Designing a nanobody against a DM2 domain-containing protein

The target is a DM2 domain-containing protein from Mesangiospermae, possibly just one domain of it: MSRVFVASRALMAAVSAAGKASSPSSPAASAAPKRGFQVPRPISPALRKFLGGPPSASRTDAMKKIWEHIKANDLQNPANKREINCDEKLKSIFNGKDKVEMMEIAKLLSPHFLKSN

The starting nanobody, numbered sequentially rather than by an antibody scheme, is: QVQLQESGGGLVQPGGSLRLSCAASGSIGVILFAGWYRQAPGKQREPVAISAIDGSTNYAEPVKGRFTISRDNAQNKVYLQMNSLKPEDTAVYYCWLISDSVLRPSWGQGTQVTVSS

In silico complex, binder last:
């Protein structure tokens, strides 16, 4: 009776031999490339500090966090909400600028994403 | 690449309304910012409206209370509802956006709006 579990072990070996069963399905096909921009990438030390420590972030998440920071700290110029009055945290990732335009944010953020490997 | 196509322009009487649409196509990803600029004959292109990633909006002073920007993130469309139109609103209206796939503004080709009796 205790060796009936051994027969189950053979069943488990068949499951692990399932590794022999299939090579990965066609890996290059149509599915892969549309997620590259949403995949976290290594980020600069300055952006890492701004985001609270992660070594990687996606472009989308970083932009959301920057915008959340701007809104939470009322950094938009009330007379011209397209203009952002940078605090010290934003200056650290926006080349020390005191003011940036909303359209500039993405351009100023882009260099903080590093190459993988 | 991202391509933008505006539609909905035309001739309208003072006090009338128009709704501009901007359809984005290509490898769009997530729209981070979107907006409208306009250029009247003999004048510099000027900002009209901006929609940020959190849905917050900003308007140029001459159009506040009359124009409304909106967007449909699922369909990658940006709209400008223009009410109480004035002859001074006559211009070519340009859509723009910044997406996480291209961290710089993409521009449409423009649509003419003419407000006259």
């Amino acid at each position: 009776m205790s060796r009936v579990f051994v027969a189950s072990r053979a069943l488990m070996a068949a499951v692990s031999a399932a590794g022999k069963a299939s090579s990965p399905s066609s890996p290059a096909a149509s599915a892969a490339p549309k997620r590259g921009f949403q995949v976290p990438r290594p980020i600069s030390p300055a952006l890492r500090k701004f985001l609270g420590g992660p070594p990687s972030a996606s472009r989308t998440d970083a932009m959301k966090k920057i915008w959340e920071h701007i809104k939470a700290n009322d950094l938009q110029n009330p007379a011209n909400k397209r203009e952002i009055n940078c605090d010290e945290k934003l200056k650290s990732i926006f080349n020390g600028k005191d003011k940036v335009e909303m359209m500039e944010i993405a351009k100023l953020l882009s260099p903080h994403f590093l190459k993988s490997n | 690449q991202v391509q933008l196509q505006e539609s909905g322009g035309g001739l309208v009487q003072p006090g009338g309304s128009l709704r501009l649409s901007c359809a984005a196509s290509g490898s769009i990803g997530v729209i981070l910012f979107a907006g409208w600029y306009r250029q009247a004959p003999g004048k510099q292109r000027e900002p009209v409206a901006i929609s940020a990633i959190d849905g917050s909006t900003n308007y140029a002073e001459p159009v506040k209370g009359r124009f409304t920007i909106s967007r449909d993130n699922a369909q990658n469309k940006v709209y400008l509802q223009m009410n109480s139109l004035k002859p001074e609103d006559t211009a070519v209206y340009y859509c723009w956006l910044i997406s996480d796939s291209v961290l710089r503004p993409s521009w449409g080709q423009g649509t003419q709006v003419t407000v006259s009796s």

Every structure here, and every effect on binding, is computed rather than measured.

Phe33, in the binder's CDR1, rests against the target's Met63, Trp67 and Met102. What does Phe33Trp do?

Prediction: The mutation weakens binding, and the variant has no reliable docked position. The larger ring may not fit among these bulky side chains. The starting design remains the template, the design on which new mutations are made.

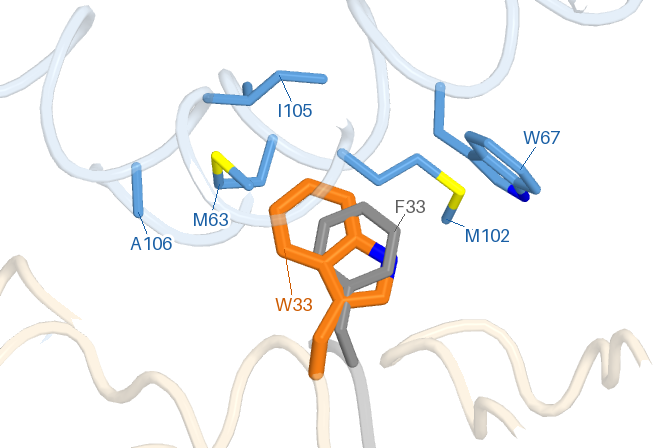
Phe33Trp beside target Met63, Trp67 and Met102, with the old side chain gray, the new one orange and target residues blue. Only one of the repeated predictions is pictured each time, with dashes for its possible hydrogen bonds; some don't hold up in repeat predictions, and the text doesn't count them.

Next door, the binder's Leu32 touches target Met63. How does Leu32Phe fare?

Prediction: This variant is a far better predicted binder and becomes the template. Phe32 keeps Met63 and also reaches the target's Arg59, Thr60 and Ala106, probably covering surface that leucine leaves open. Elsewhere, binder Tyr37 and Asn58 gain hydrogen bonds to target Arg82 and Gln76, respectively.

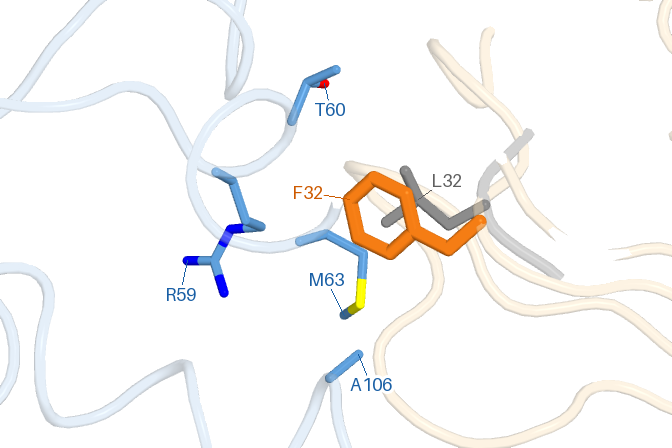
Leu32Phe with target Arg59, Thr60, Met63 and Ala106.

In CDR3, the binder's Pro105 lies against target Met103. What happens with Pro105Asp?

Prediction: Binding is greatly weakened, and the complex cannot be modelled with confidence. Aspartate brings a charge to a nonpolar contact and removes proline's restraint on the loop, either of which could be costly. Pro105 stays.

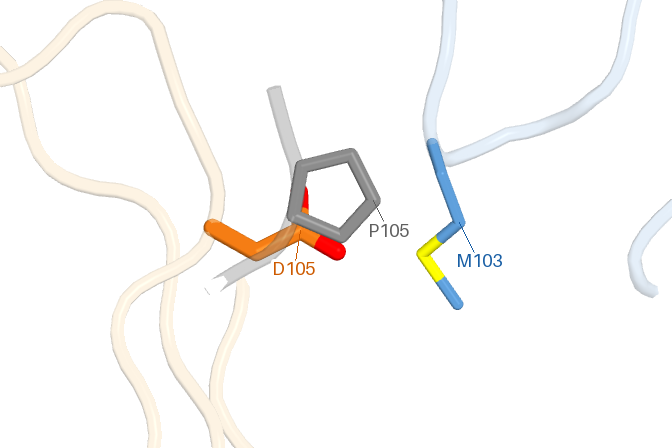
Pro105Asp with target Met103.

Also in CDR3, Ile98 contacts target Met103, while Asp100 touches target Phe37 and hydrogen-bonds to target Thr60. What if Ile98Glu and Asp100Phe are made together?

Prediction: The pair is highly damaging, leaves no dependable pose and is dropped. Glutamate may be unwelcome beside methionine, and a phenyl ring cannot replace aspartate's hydrogen bond, but the two effects cannot be separated.

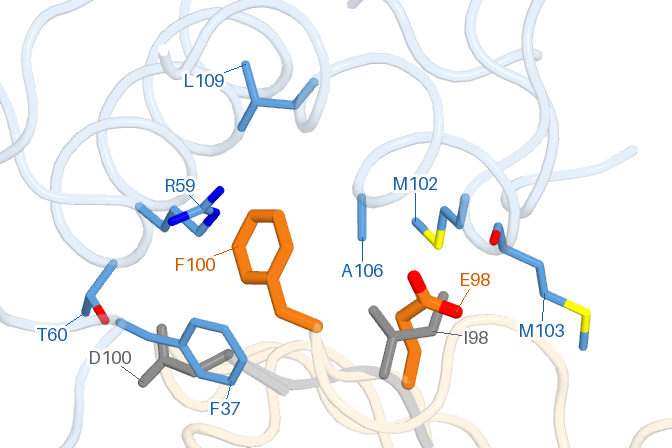
Ile98Glu and Asp100Phe with target residues including Phe37, Thr60 and Met103.

The binder's Leu103, in CDR3, sits against target Ala106 and shares a backbone hydrogen bond with target Lys107. Where does Leu103Val lead?

Prediction: It strengthens binding and joins the template. Val103 retains only the Ala106 contact, and binder Phe33 loses touch with target Met63. However, binder Ser56 gains a hydrogen bond to target Trp67, and the backbone of binder Asp100 gains one to target Arg59. The benefit may therefore come from how the loops settle rather than from valine's own packing.

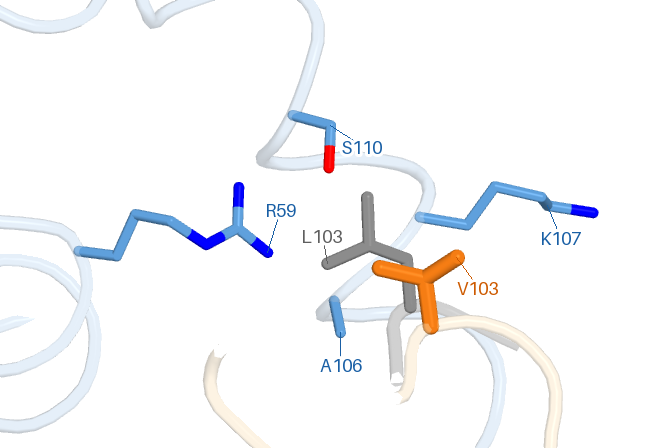
Leu103Val with target Arg59, Ala106, Lys107 and Ser110.

Val30 in CDR1 leans on target Thr60, and the binder's Asp100 touches target Phe37 while hydrogen-bonding to Arg59 and Thr60. What comes of Val30His with Asp100Ser?

Prediction: The variant is a poorer predicted binder, so the template stands. His30 still meets Thr60 and Ser100 still meets Phe37, but the hydrogen bonds from position 100 disappear. The binder shifts, also losing its bonds from Ser56 to target Trp67 and from Asn58 to target Gln76. Either mutation could be responsible.

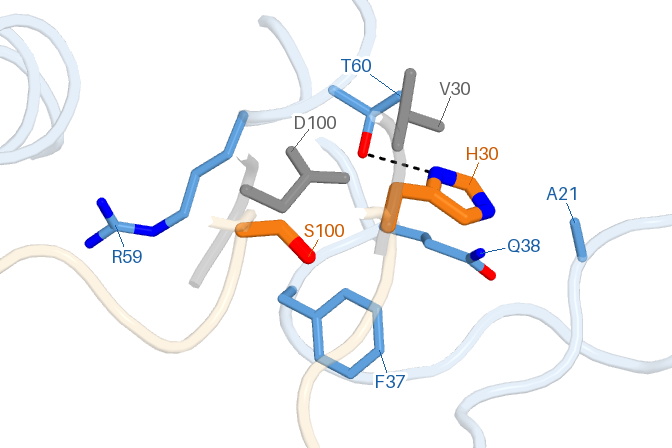
Val30His and Asp100Ser with target Phe37, Arg59 and Thr60.

Ile28, in CDR1, only grazes target Phe37. What is the effect of Ile28Tyr?

Prediction: It weakens binding sharply and is discarded. Tyr28 finds no consistent partner on the target. The hydrogen bonds from binder Ser56 and Asn58 vanish, as does a contact between binder Arg104 and target Lys107. The local contacts do not explain so large a loss, though isoleucine may help shape the loop.

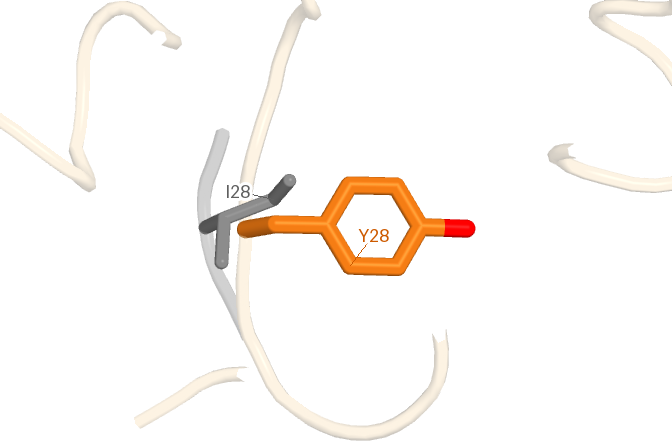
Ile28Tyr, with no target residue near enough to be drawn.

Ile53 in CDR2 nestles against the target's Met63, Lys64 and Trp67, and Ile98 in CDR3 against its Met103 and Ala106. How do Ile53Leu and Ile98Leu compare?

Prediction: Together they are severely damaging, and no convincing complex emerges. Leucine is as large and as hydrophobic as isoleucine but branches farther from the backbone, so shape probably matters at one or both sites. Both isoleucines stay.

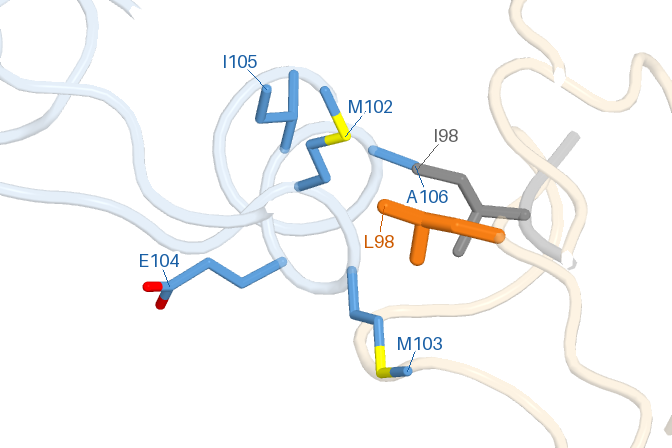
Ile98Leu, laid onto the template's pose, with target Met102, Met103 and Ala106.

Ser56 in CDR2 hydrogen-bonds to target Trp67, and the binder's Asp100 still engages target Phe37, Arg59 and Thr60. What about Ser56Leu with Asp100Ser?

Prediction: Binding is much weaker, with the binder's placement uncertain, and neither mutation is kept. Leucine's side chain cannot hydrogen-bond, and serine may be a poor stand-in for aspartate, so polar contacts could be failing in both loops.

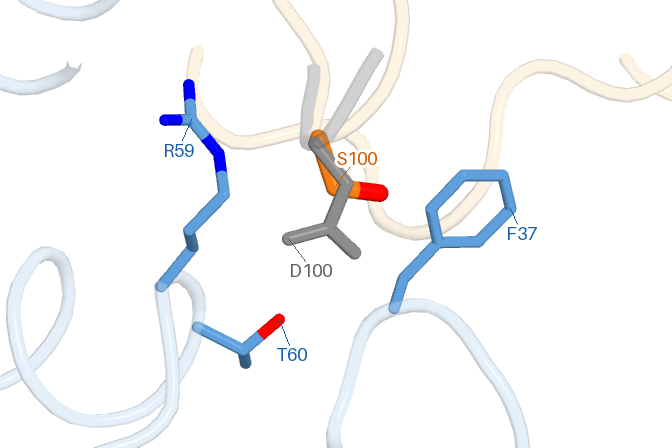
Asp100Ser, laid onto the template's pose, with target Phe37, Arg59 and Thr60.

The binder's Val30 contacts target Thr60, and its Val103 contacts target Ala106. What do Val30Thr and Val103Met bring?

Prediction: The combination is advantageous and forms the new template. Thr30 keeps the Thr60 contact. Binder Met103 stretches across the target's Arg59, Ala106, Leu109 and Ser110, and the backbone hydrogen bond to Lys107 returns. Binder Phe33 regains target Met63, while Phe32 loses Ala106 and Tyr37 loses Arg82. Methionine's flexible reach is a plausible reason for the gain, although threonine may contribute.

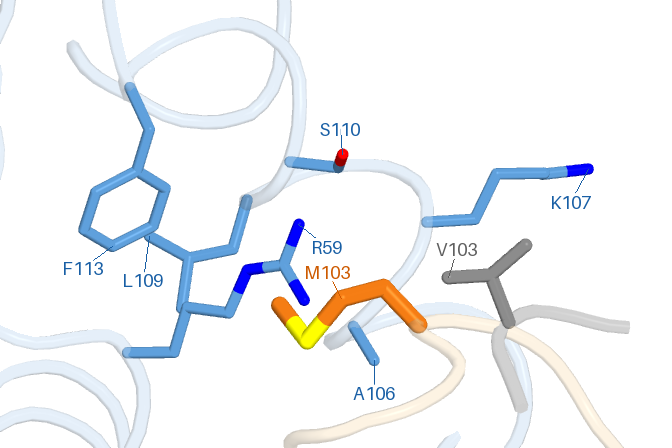
Val103Met in the binder, with target Arg59, Ala106, Lys107, Leu109 and Ser110.

In this template, binder Ser56 only brushes target Trp67 and Lys71, and binder Asn58, also in CDR2, rests on target Lys81. How does Ser56His with Asn58Ser turn out?

Prediction: This is a far poorer predicted binder and is set aside. His56 lies against Trp67, Ser58 keeps Lys81, and binder Asp54 gains a salt bridge to Lys71, but binder Ile53 loses Trp67. Histidine might be crowding out a more useful contact, though the serine's share is unknown.

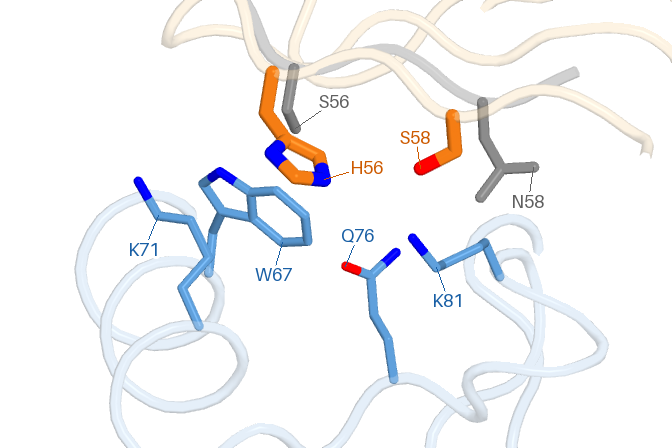
Ser56His and Asn58Ser with target Trp67, Lys71, Gln76 and Lys81.

With the binder's Asn58 touching the positively charged target Lys81, what does Asn58Asp do?

Prediction: It is tolerated, leaving binding about the same, and the template keeps asparagine. Asp58 touches Lys81 without forming a salt bridge. Opposite charges may offer little here if water surrounds them.

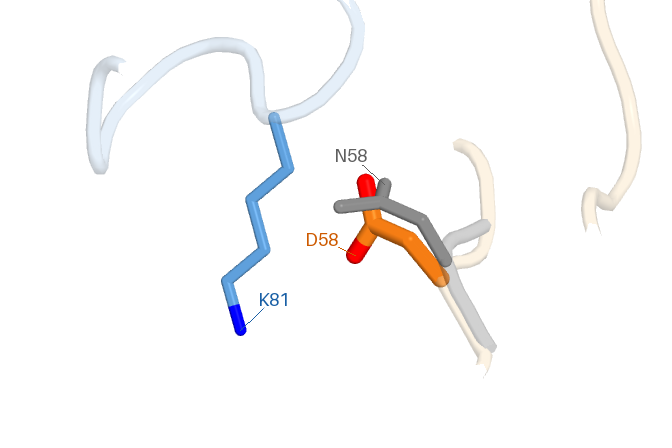
Asn58Asp with target Lys81.

The binder's Met103 spans target Arg59, Ala106, Leu109 and Ser110, with its backbone bonded to Lys107. What follows from Met103Tyr?

Prediction: Binding weakens greatly, so methionine stays. Tyr103 holds Arg59 and Ser110 but gives up Ala106, Leu109 and the backbone bond. Gains elsewhere, including a hydrogen bond from binder Tyr37 to target Arg82, do not compensate. A rigid ring with a polar tip probably fits this site less well than an aliphatic chain.

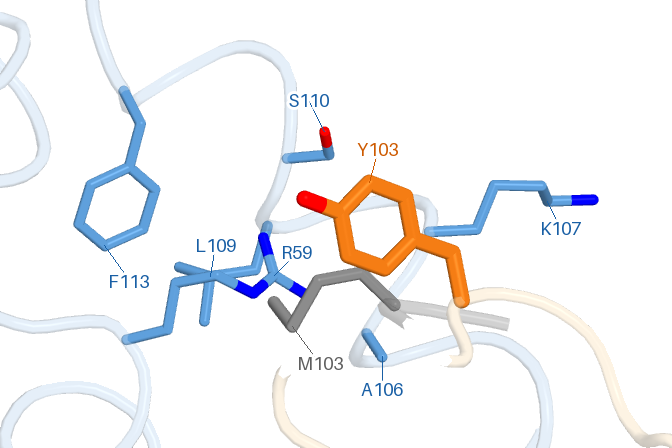
Met103Tyr in the binder, with target Arg59, Ala106, Lys107, Leu109 and Ser110.

Binder Met103 has those same partners, while binder Asp100 lies against target Phe37 and Arg59 and hydrogen-bonds to Arg59 and Thr60. What of Asp100Glu with Met103Phe?

Prediction: The variant is a poorer predicted binder and is not adopted. Glu100 preserves the hydrogen bonds but trades packing against Arg59 for target Gln38. Phe103 keeps methionine's packing partners and adds target Met63 and Phe113, yet loses the backbone bond to Lys107, as tyrosine did. The ring may displace the backbone, or the longer acid may fit less well. Touching more residues need not improve a design.

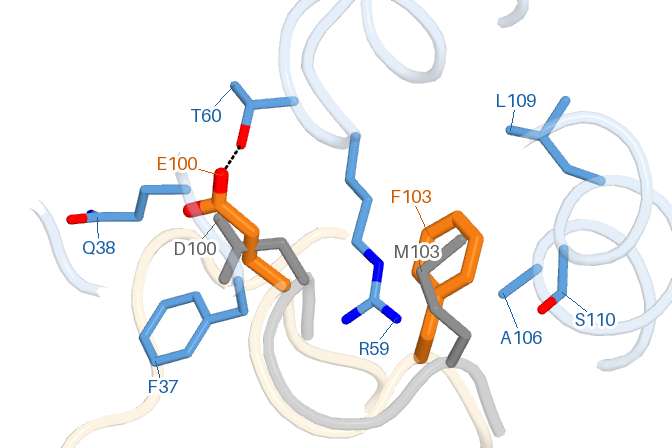
Asp100Glu and Met103Phe with target Phe37, Gln38, Arg59, Thr60, Ala106 and Leu109.

Phe32 in CDR1 covers target Arg59, Thr60 and Met63, and Ser101 in CDR3 touches target Phe37. What happens with Phe32Ser and Ser101Ala?

Prediction: The pair is strongly damaging and is rejected. Ala101 still meets Phe37, but Ser32 hardly reaches Met63, which binder Met103 now contacts. Losing the ring is the likelier cause, given the earlier benefit of Leu32Phe, though alanine is not tested alone.

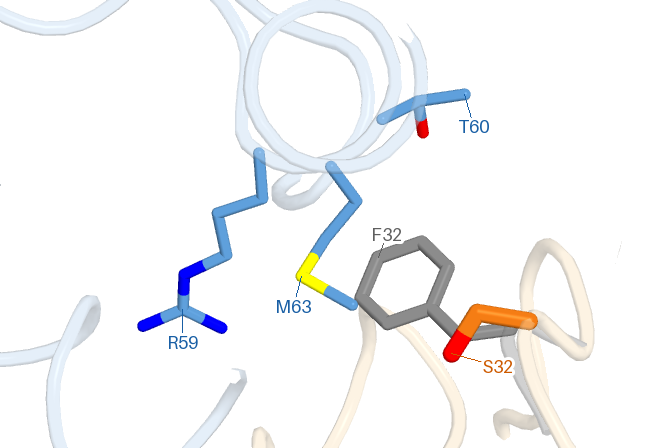
Phe32Ser with target Arg59, Thr60 and Met63.

The binder's Asp100 packs against target Phe37 and Arg59, bonding to Thr60 and, through its backbone, to Arg59. What does Asp100Gly do?

Prediction: This mutation weakens binding by a wide margin and is not kept. Only the backbone bond to Arg59 survives at this position, and binder Phe32 also loses Arg59. The aspartate side chain seems to organize this corner of the interface, and glycine may loosen the loop as well.

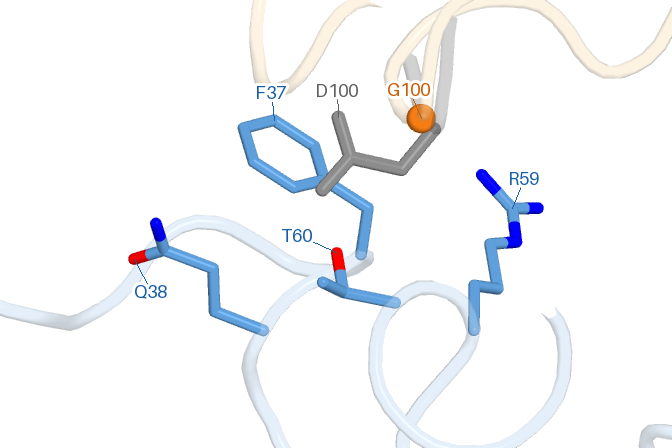
Asp100Gly with target Phe37, Gln38, Arg59 and Thr60.

The best design overall carries Val30Thr, Leu32Phe and Leu103Met, the last reached by way of valine. It is a far better predicted binder than the starting nanobody, and its interface is modelled with confidence.

Its sequence is: QVQLQESGGGLVQPGGSLRLSCAASGSIGTIFFAGWYRQAPGKQREPVAISAIDGSTNYAEPVKGRFTISRDNAQNKVYLQMNSLKPEDTAVYYCWLISDSVMRPSWGQGTQVTVSS

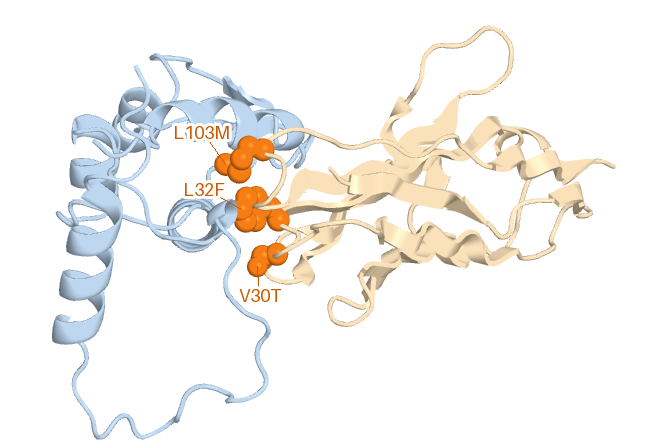
The final complex, with the target pale blue, the binder pale orange and the side chains that differ from the start as orange spheres.

What, then, does this target want from a binder? The predictions favor closely fitted nonpolar side chains on its helices. Phenylalanine at binder position 32 covers target Arg59, Thr60 and Met63, and another at 33 meets Met63, Trp67 and Met102. Binder Ile53 and Asp54 also engage Trp67, while binder Tyr37, Trp96, Ile98, Pro105 and Trp107 gather around the target's Met103.

At binder position 103, the predictions favor an aliphatic side chain, with methionine, alongside Thr30, reaching target Ala106 and Leu109 while keeping the backbone bond to Lys107. At 100 they favor aspartate, which hydrogen-bonds to target Thr60, and every variant replacing it fares worse. Position 58 accepts asparagine or aspartate.

The predictions argue against tryptophan at binder position 33, tyrosine at 28 or 103, glycine at 100 and aspartate at 105. On the weaker evidence of paired mutations, they also discourage shrinking Phe32, enlarging Ser56, placing phenylalanine at 103 and replacing Ile53 or Ile98, even with leucine.